# Side-chain swaps in a minibinder against a DUF2958 domain-containing protein

The starting design was a helical minibinder of 94 residues that lay against its target, a DUF2958 domain-containing protein, mainly along its second helix. All structures here are predictions, and every change in binding was computed from them rather than measured.

Target sequence: METFELASLLVRQGSEEWPVSFERARLFVIQQYGTFSWYIELDGMQQEALLRRFAESLDIDVSVQAVTVGGKSLSGDGFFHPNPQKRAAAVRGQGELGGYH

Starting design: SEEEKRVALWEEVKKRAEKVAAELKKEGKIDEQEEFEFIQNLKEHFNRTLSLRKKGVSADELWAEIDQLEKEGEYSPEFIEQLRLMLETIEASE

Co-folded model of the target and the binder:
């Protein structure tokens, strides 16, 4: 399992996009048993309206653009999984992770 | 419209699951946060299932995935039943 600390995260859905504000964000890559998966954990989110939007919406498909603290650009599609009570969220990656090498 | 059908289908699936999650909370088996996650996890599986069906993944394969999730034991029996009911509901709508 490989972990990237994120410096920035942009979430897109349709024509909308949100720069995500967080205290900490980490992207995890898991390559085991011939499988590839990735996900993002977001902690200390201040954007309550964004969290509640996704908690109340059926539409949770998003695309993301992340920049790691080391300067690496990573992008992909996933499902936004909010937790407004904990000011947290996850993005569960679906498919490939662009820029991963 | 197809969007209206998708929303109506989700409302059916969600309403049924909400009753089960609320009863589990009333019985003290889950707390308020777990009740919330019950519905959020189901929403994710609903969206994934519709996407996979559009891509041609067979219902048999999705049934087998639910059986594997049950075997892995990370989800409660009540949640696994909701996944099965969800797949039945999606199949009936096709």
């Amino acid at each position: 399992m490989e972990t990237f600390e994120l410096a920035s995260l942009l979430v897109r859905q349709g024509s909308e996009e949100w720069p995500v504000s967080f205290e900490r964000a980490r992207l995890f890559v898991i390559q085991q048993y011939g499988t590839f998966s990735w996900y993002i954990e977001l902690d200390g989110m201040q954007q309550e309206a964004l969290l509640r939007r996704f908690a109340e919406s059926l539409d949770i498909d998003v695309s993301v653009q992340a920049v790691t603290v080391g300067g690496k650009s990573l992008s992909g599609d996933g499902f936004f999984h909010p937790n407004p009570q904990k000011r947290a969220a996850a993005v569960r990656g679906q498919g490939e992770l662009g820029g991963y090498h | 419209s197809e969007e209206e059908k998708r929303v109506a289908l989700w409302e059916e699936v969600k309403k049924r699951a909400e009753k089960v999650a609320a009863e589990l909370k009333k019985e003290g088996k889950i707390d308020e946060q777990e009740e919330f996650e019950f519905i959020q996890n189901l929403k994710e599986h609903f969206n994934r299932t519709l996407s996979l069906r559009k891509k041609g993944v067979s219902a048999d394969e999705l049934w087998a995935e639910i059986d594997q999730l049950e075997k892995e034991g990370e989800y409660s029996p009540e949640f696994i039943e909701q996944l099965r009911l969800m797949l039945e509901t999606i199949e009936a709508s096709e």

The binder's Arg6, Trp10, Lys43, Phe46 and Asn47 gathered around Leu58 in a target loop. Early in helix 2, the binder's Gln33, Phe36 and Glu37 met the target stretch from His81 to Lys86. Farther along, its Glu44, Asn47 and Arg48 rested on Phe79 in a target strand.

Each trial altered the working design, meaning the best binder so far, and its swaps were carried forward only if they improved on it.

## Trial 1: Arg6Met, Glu37Leu, Glu44Lys

Binder Arg6 had touched target Leu58 and formed a salt bridge with Asp59, while binder Glu37 hydrogen-bonded to His81 and Asn83. Binder Glu44 had contacted target Phe79, His81 and Arg92.

The combination was computed to be strongly unfavorable, and no reliable binding pose emerged. Lysine may have turned a salt bridge with target Arg92 into repulsion, although the three effects could not be separated.

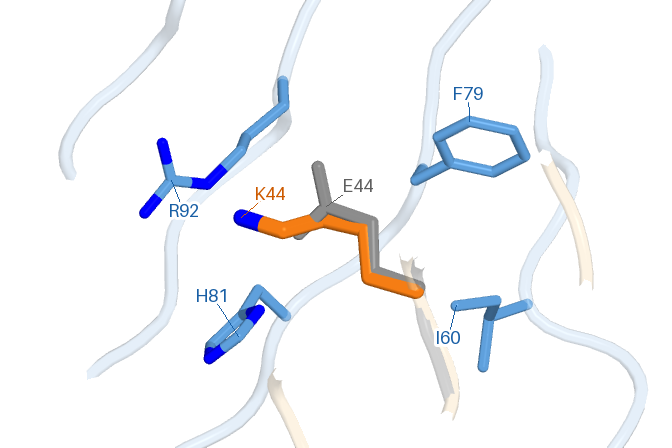
Glu44Lys is overlaid on the earlier pose near target Phe79, His81 and Arg92, with the old side chain gray, the new one orange and target residues blue. The close-ups each come from a single predicted structure, whose polar contacts are dashed; only those that persist from model to model count as bonds in the text.

## Trial 2: Lys43Leu, Glu44Arg, Phe46Val

The binder's Lys43 had hydrogen-bonded to the backbone of target Phe54, Ala55 and Ser57. Its Glu44 had paired with target Arg92, and its Phe46 had leaned on target Leu58.

These swaps were computed to be highly unfavorable, leaving the binder's placement uncertain. Each was a plausible cause: leucine's side chain cannot donate hydrogen bonds, arginine repels arginine, and valine covers less surface than phenylalanine.

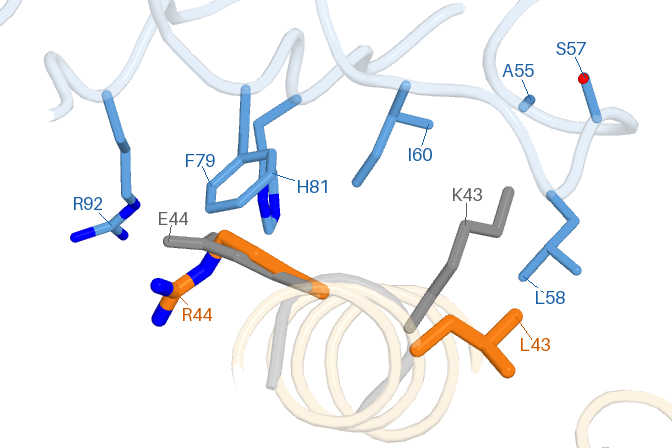
Lys43Leu and Glu44Arg are overlaid on the earlier pose near target Ala55, Leu58 and Arg92.

## Trial 3: Asn47Asp

Binder Asn47 had hydrogen-bonded to the backbone of target Leu58 and touched Phe79. The computed effect was very unfavorable, and the complex could not be modelled with confidence. Aspartate keeps asparagine's shape but loses its hydrogen-bond donor, and its negative charge probably sat poorly near target Asp59 and Asp61.

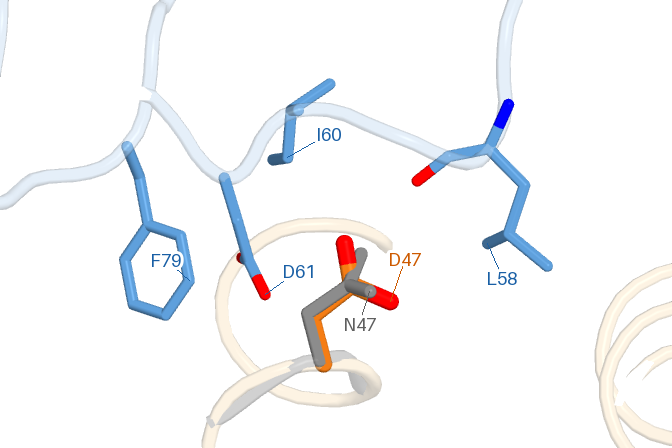
Asn47Asp is overlaid on the earlier pose beside target Leu58, Asp61 and Phe79.

## Trial 4: Gln33Ile, Glu44Ile, Asn47Trp

On the binder, Gln33 had bonded to target Asn83, Glu44 to target His81 and Arg92, and Asn47 to the target's Leu58 backbone. Together the swaps were computed to be strongly unfavorable, with no dependable pose. Three polar contact points may have been too many to lose at once, or tryptophan may not have fitted.

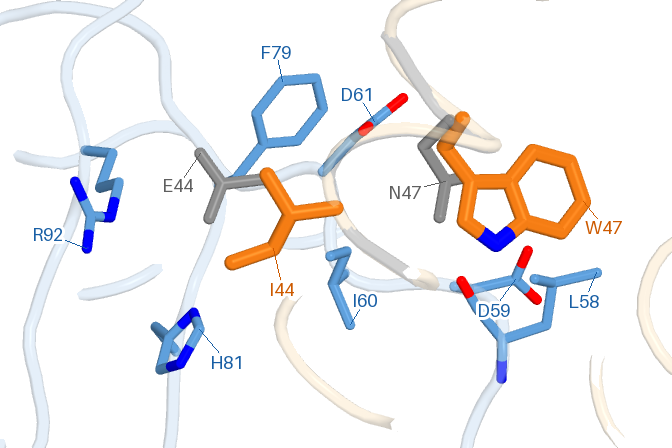
Glu44Ile and Asn47Trp are overlaid on the earlier pose near target Leu58, Phe79 and Arg92.

## Trial 5: Phe36Lys, Asn41Ser, Lys43Arg

The binder's Phe36 had covered target Ala55 and Pro84, its Asn41 had grazed target His81, and its Lys43 had held the target backbone. This set was computed to be very unfavorable and gave no trustworthy arrangement. A charge on a nonpolar patch could have contributed, as could arginine's broader tip in the space lysine had occupied.

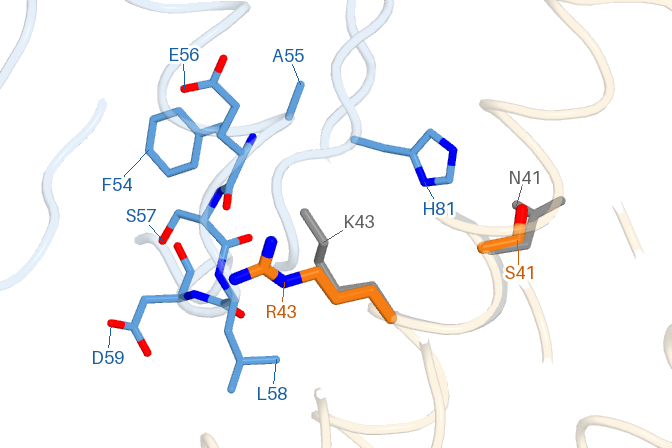
Lys43Arg and Asn41Ser are overlaid on the earlier pose near target Phe54, Ala55, Ser57 and His81.

## Trial 6: Gln33Met

Binder Gln33 had hydrogen-bonded to target Asn83 and rested against Lys86. Methionine was computed to be highly unfavorable.

It touched both residues without the hydrogen bond. Binder Asn41 gained a bond to target Arg92, but other binder contacts with target Pro84, Asn83 and Phe79 disappeared. A long nonpolar side chain at this polar edge may have shifted the helix.

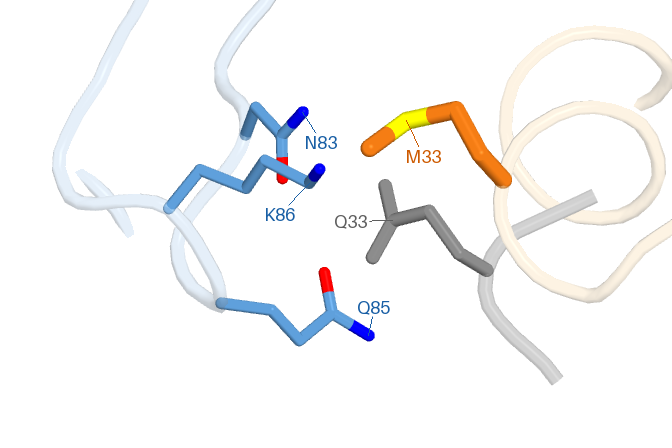
Gln33Met is shown with target Asn83, Gln85 and Lys86.

## Trial 7: Arg48Asn

Binder Arg48 had lain against target Phe79. Shortening it was computed to be strongly unfavorable. Asparagine still touched the ring, so the contacts did not explain the result, though arginine's reach or charge may have mattered.

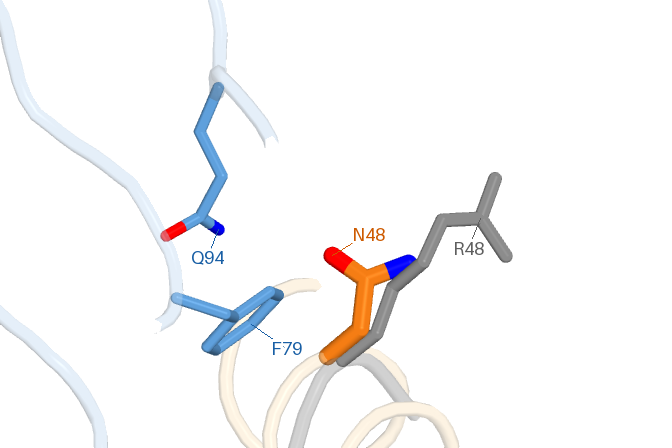
Arg48Asn is shown with target Phe79 and Gln94.

## Trial 8: Arg6Val, Gln33Phe, Glu37Arg

The binder's Arg6 had engaged target Leu58 and Asp59, its Gln33 target Asn83 and Lys86, and its Glu37 target His81 and Asn83. The computed outcome was unfavorable by a wide margin.

Valine lost the salt bridge and only brushed Leu58. Phenylalanine lay against Asn83 and arginine bonded to His81, but neither hydrogen-bonded to Asn83. Binder Asn47 and Arg48 also left target Phe79. These losses probably added up.

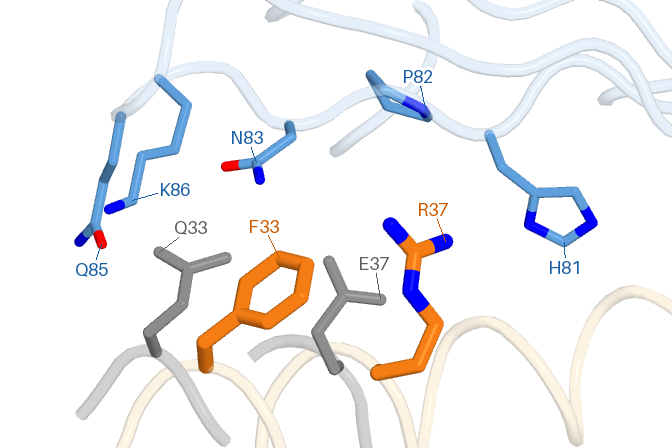
Gln33Phe and Glu37Arg appear beside target His81, Asn83 and Lys86.

## Trial 9: Lys43Ile

Binder Lys43 had bonded to the backbone of target Phe54, Ala55 and Ser57 while lying along Ser57, Leu58 and Ile60. This single swap was computed to be very unfavorable.

Isoleucine still touched Leu58 and Ile60 but made no backbone bonds. Elsewhere, bonds formed to target Arg92 and Asp61, while some contacts with Asn83 and Phe79 vanished. The likely lesson was that backbone carbonyls at the end of a target helix suit lysine's positive tip, which nonpolar contact cannot replace.

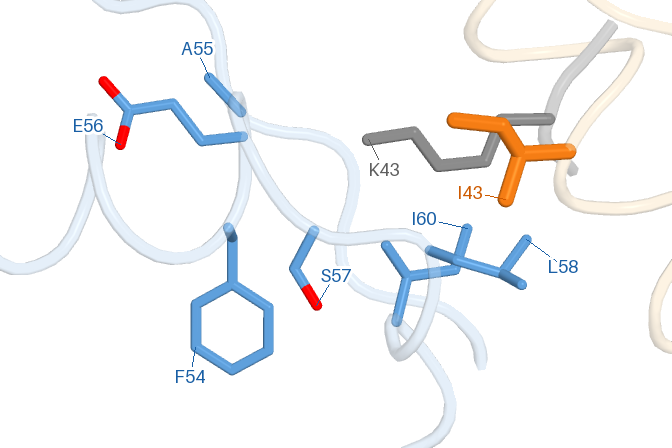
Lys43Ile is shown with target Phe54 through Leu58 and Ile60.

## Trial 10: Asn41Gln

Binder Asn41 had made only glancing contact with target His81. Lengthening it by one carbon was computed to be strongly unfavorable. Glutamine found no lasting partner, binder Glu37 lost its bond to target Asn83, and binder Asn47 and Arg48 came off target Phe79. The harm therefore seemed indirect.

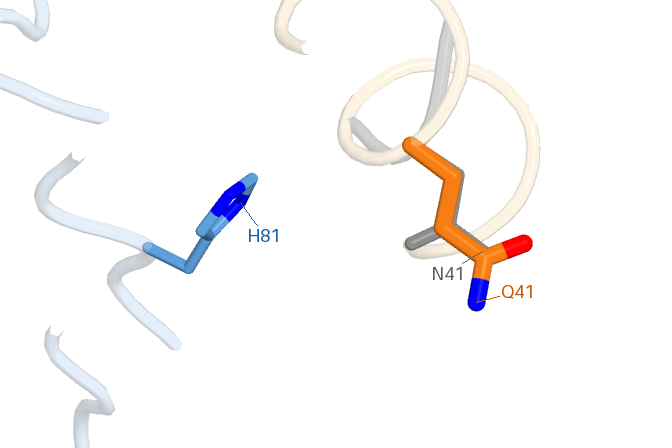
Asn41Gln appears beside target His81.

## Trial 11: Gln33Asn

Binder Gln33 had reached target Asn83 with a hydrogen bond and also touched Lys86. The shorter amide was computed to be favorable, and it entered the working design.

Asparagine kept the bond and gave up Lys86. Binder Phe36 gained contact with target Asn83, and binder Asn47 with target Ile60, while binder Glu44 left target Phe79. A compact polar residue may have let the helix settle better.

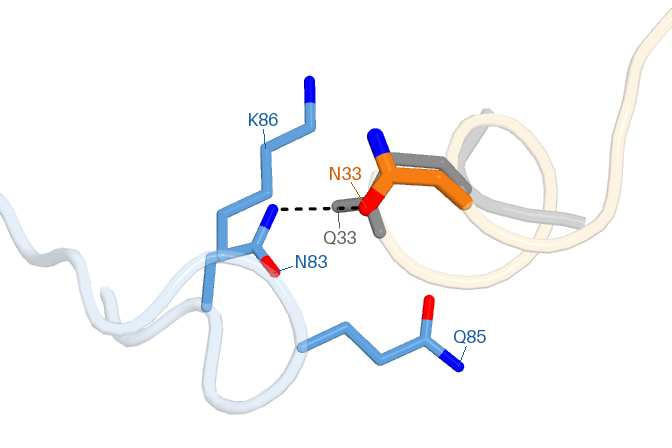
Gln33Asn is shown with target Asn83, Gln85 and Lys86.

## Trial 12: Lys55Gln

Binder Lys55, late in helix 2, had no regular partner on the target. The swap was computed to be neutral and was not kept. Glutamine found no partner either, suggesting that this position lay outside the interface.

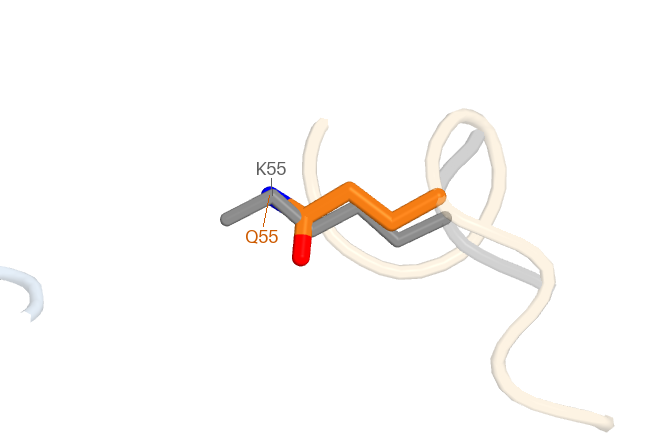
Lys55Gln is shown with no target residue near enough to draw.

## Trial 13: Glu32Asp

Binder Glu32, early in helix 2, had made no persistent target contact. Predicted binding was essentially unchanged. Aspartate preserved the charge and also stayed unengaged, which probably explained the tolerance.

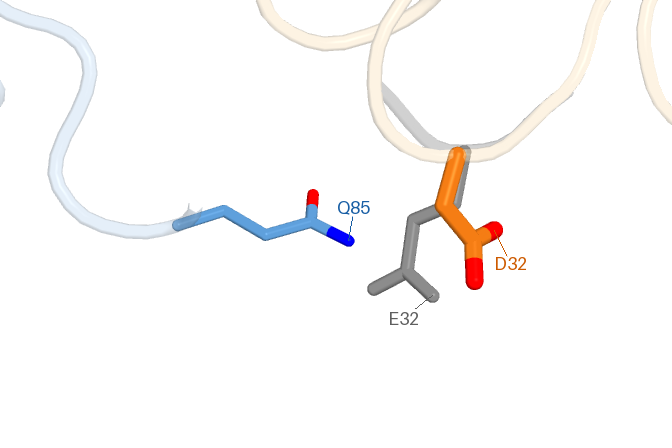
Glu32Asp appears with target Gln85.

## Trial 14: Trp10Tyr

From helix 1, binder Trp10 had pressed against target Leu58. Tyrosine was computed to be highly unfavorable. It still touched Leu58, while binder Glu44 shifted its packing from target His81 to Phe79. The contacts offered no clear explanation, but the smaller ring may have buried the leucine less completely.

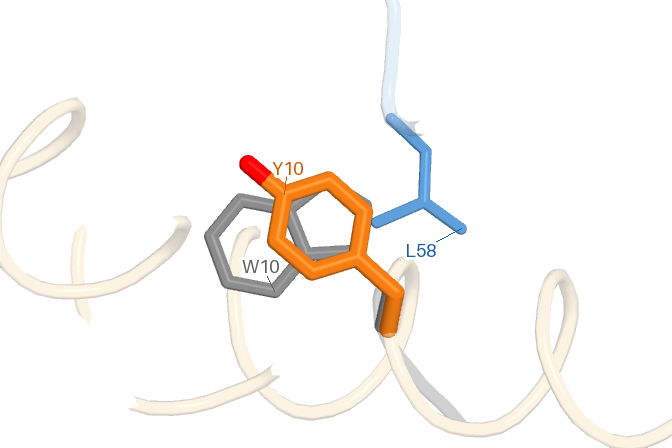
Trp10Tyr is shown against target Leu58.

## Trial 15: Asn33Gln, Glu88Gln, Ala92Lys

Binder Asn33 had bonded to target Asn83, whereas Glu88 and Ala92, on the binder's helix 4, had no stable target contacts. The trio was computed to be strongly unfavorable.

Restored Gln33 kept the bond and regained target Lys86, and binder Glu44 returned to target Phe79. However, binder Phe36 lost target Asn83, and binder Glu37 lost its bond to target His81. Undoing trial 11 probably cost something, and the helix 4 swaps, still out of contact, may have acted indirectly.

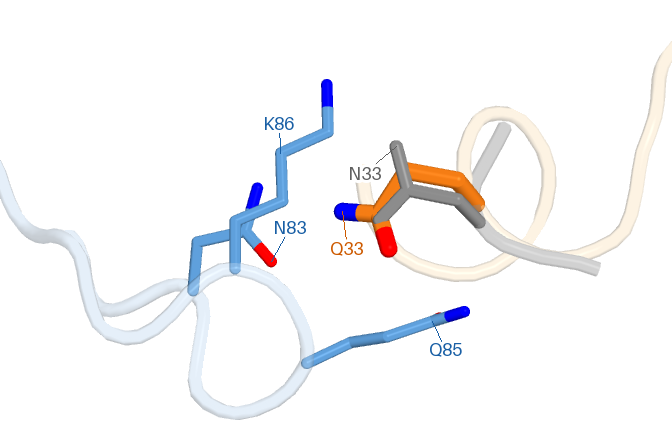
Asn33Gln is shown with target Asn83, Gln85 and Lys86.

## Trial 16: Asn33Gln, Glu44Tyr, Glu91Val

Binder Asn33 had bonded to target Asn83, and binder Glu44 had a hydrogen bond to target His81 and a salt bridge with Arg92. Binder Glu91, on helix 4, had no consistent partner. The combination was computed to be favorable, and all three swaps passed into the working design.

Tyrosine lay against target Phe79 and Arg92, and binder Asn41 gained a bond to that arginine. Glutamine kept the Asn83 bond, binder Phe36 lost contact with Asn83, and valine stayed unengaged. An aromatic ring suits both a phenyl ring and arginine's flat, charged end, making tyrosine a plausible contributor, but no trial isolated it.

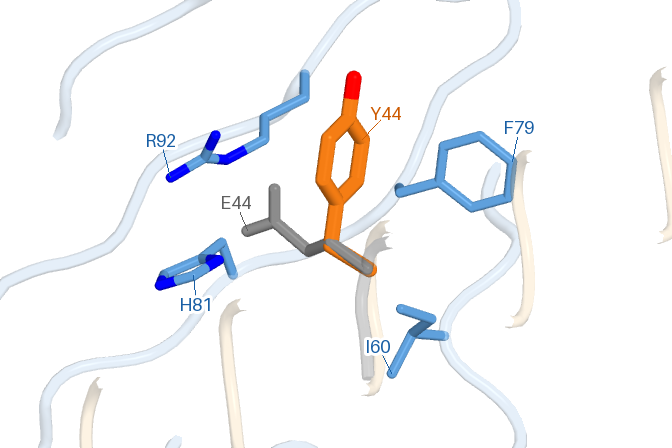
Glu44Tyr appears among target Ile60, Phe79, His81 and Arg92.

## Trial 17: Ser51Val

In the working design, binder Ser51 on helix 2 hydrogen-bonded to Gln94 in a target loop. Valine was computed to be neutral. It touched target Phe79 instead, perhaps trading a polar contact for a nonpolar one of similar worth.

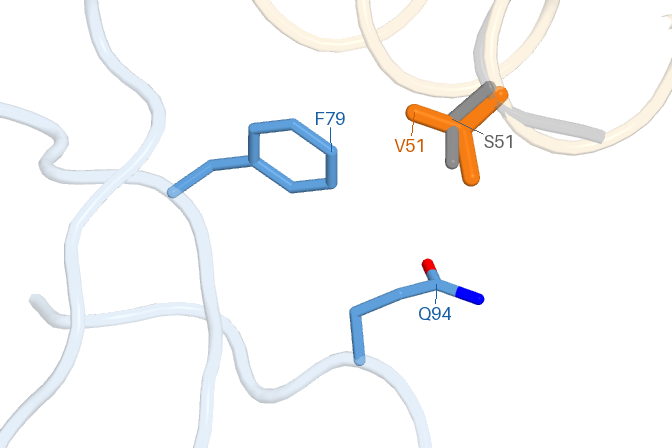
Ser51Val is shown with target Phe79 and Gln94.

## Trial 18: Ser51Ala

This swap removed the hydroxyl linking binder Ser51 to target Gln94. The computed effect was negligible. Alanine scarcely reached Gln94, and binder Gln33 picked up target Lys86. Both swaps at this position suggested that serine's bond added little.

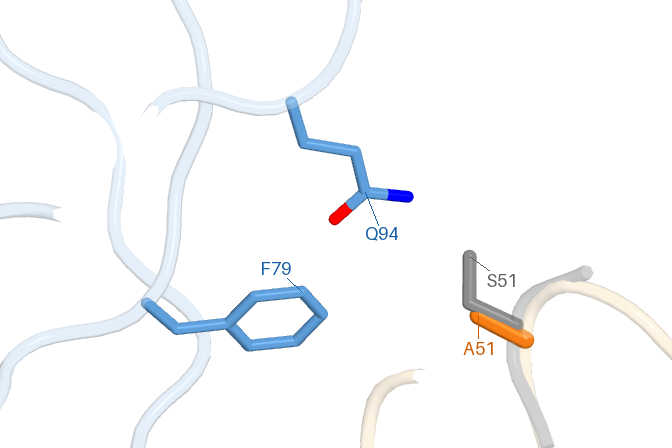
Ser51Ala is shown with target Phe79 and Gln94.

## Trial 19: Glu12Lys, Glu32Asp, Gln33Gly

The binder's Glu12, on helix 1, and Glu32 had no lasting target contacts, while its Gln33 bonded to target Asn83. The set was computed to be neutral and was left behind.

Lysine and aspartate stayed unengaged, and glycine only skimmed target Gln85. The bond from position 33 thus seemed dispensable in this design, hinting that methionine's earlier trouble involved its nonpolar bulk.

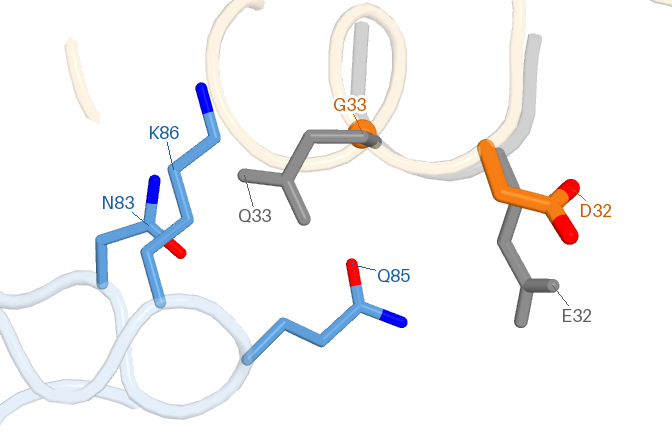
Gln33Gly and Glu32Asp appear near target Asn83, Gln85 and Lys86.

## The final design

The best design came from trial 16. With position 33 back to glutamine, it differed from the start only by Glu44Tyr and Glu91Val. It was computed to be far more favorable than the starting design, and its interface was predicted with confidence.

Final sequence: SEEEKRVALWEEVKKRAEKVAAELKKEGKIDEQEEFEFIQNLKYHFNRTLSLRKKGVSADELWAEIDQLEKEGEYSPEFIEQLRLMLETIVASE

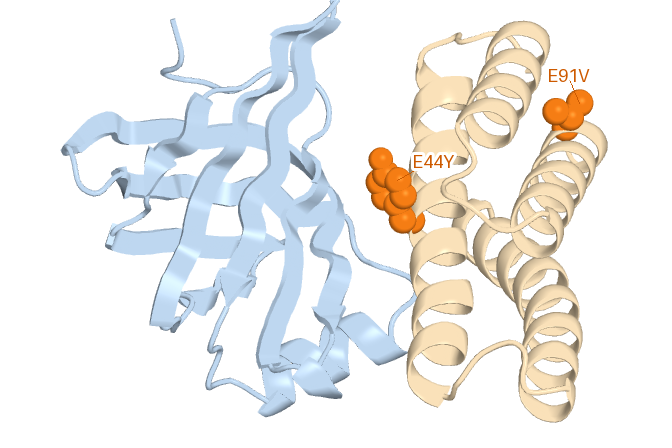
The final complex is shown with the target pale blue, the binder pale orange, and the Glu44Tyr and Glu91Val side chains as orange spheres.

## What this target wants from a binder

Around the target's Leu58 loop, the predictions favored nonpolar cover combined with hydrogen bonds to the backbone. That meant a large ring at binder Trp10, a positive tip at Lys43 and a neutral amide at Asn47. Binder Arg6 and Phe46 completed this patch, and Phe36 and Glu37 served the region around target Asn83, although these four were changed only alongside other residues.

Facing target Phe79 and Arg92, the predictions favored binder Tyr44, tested only in company with Val91, while retaining Asn41 and Arg48. Binder position 33 accepted an amide or, in one combination, glycine, and positions 32, 51 and 55 tolerated the swaps tried.

The predictions argued against large nonpolar residues at binder position 33, nonpolar ones at 43, negative charge at 47 and, from combined swaps only, positive charge at 44. They also counselled care with mild-looking swaps such as Trp10Tyr and Asn41Gln, each of which carried a large computed cost.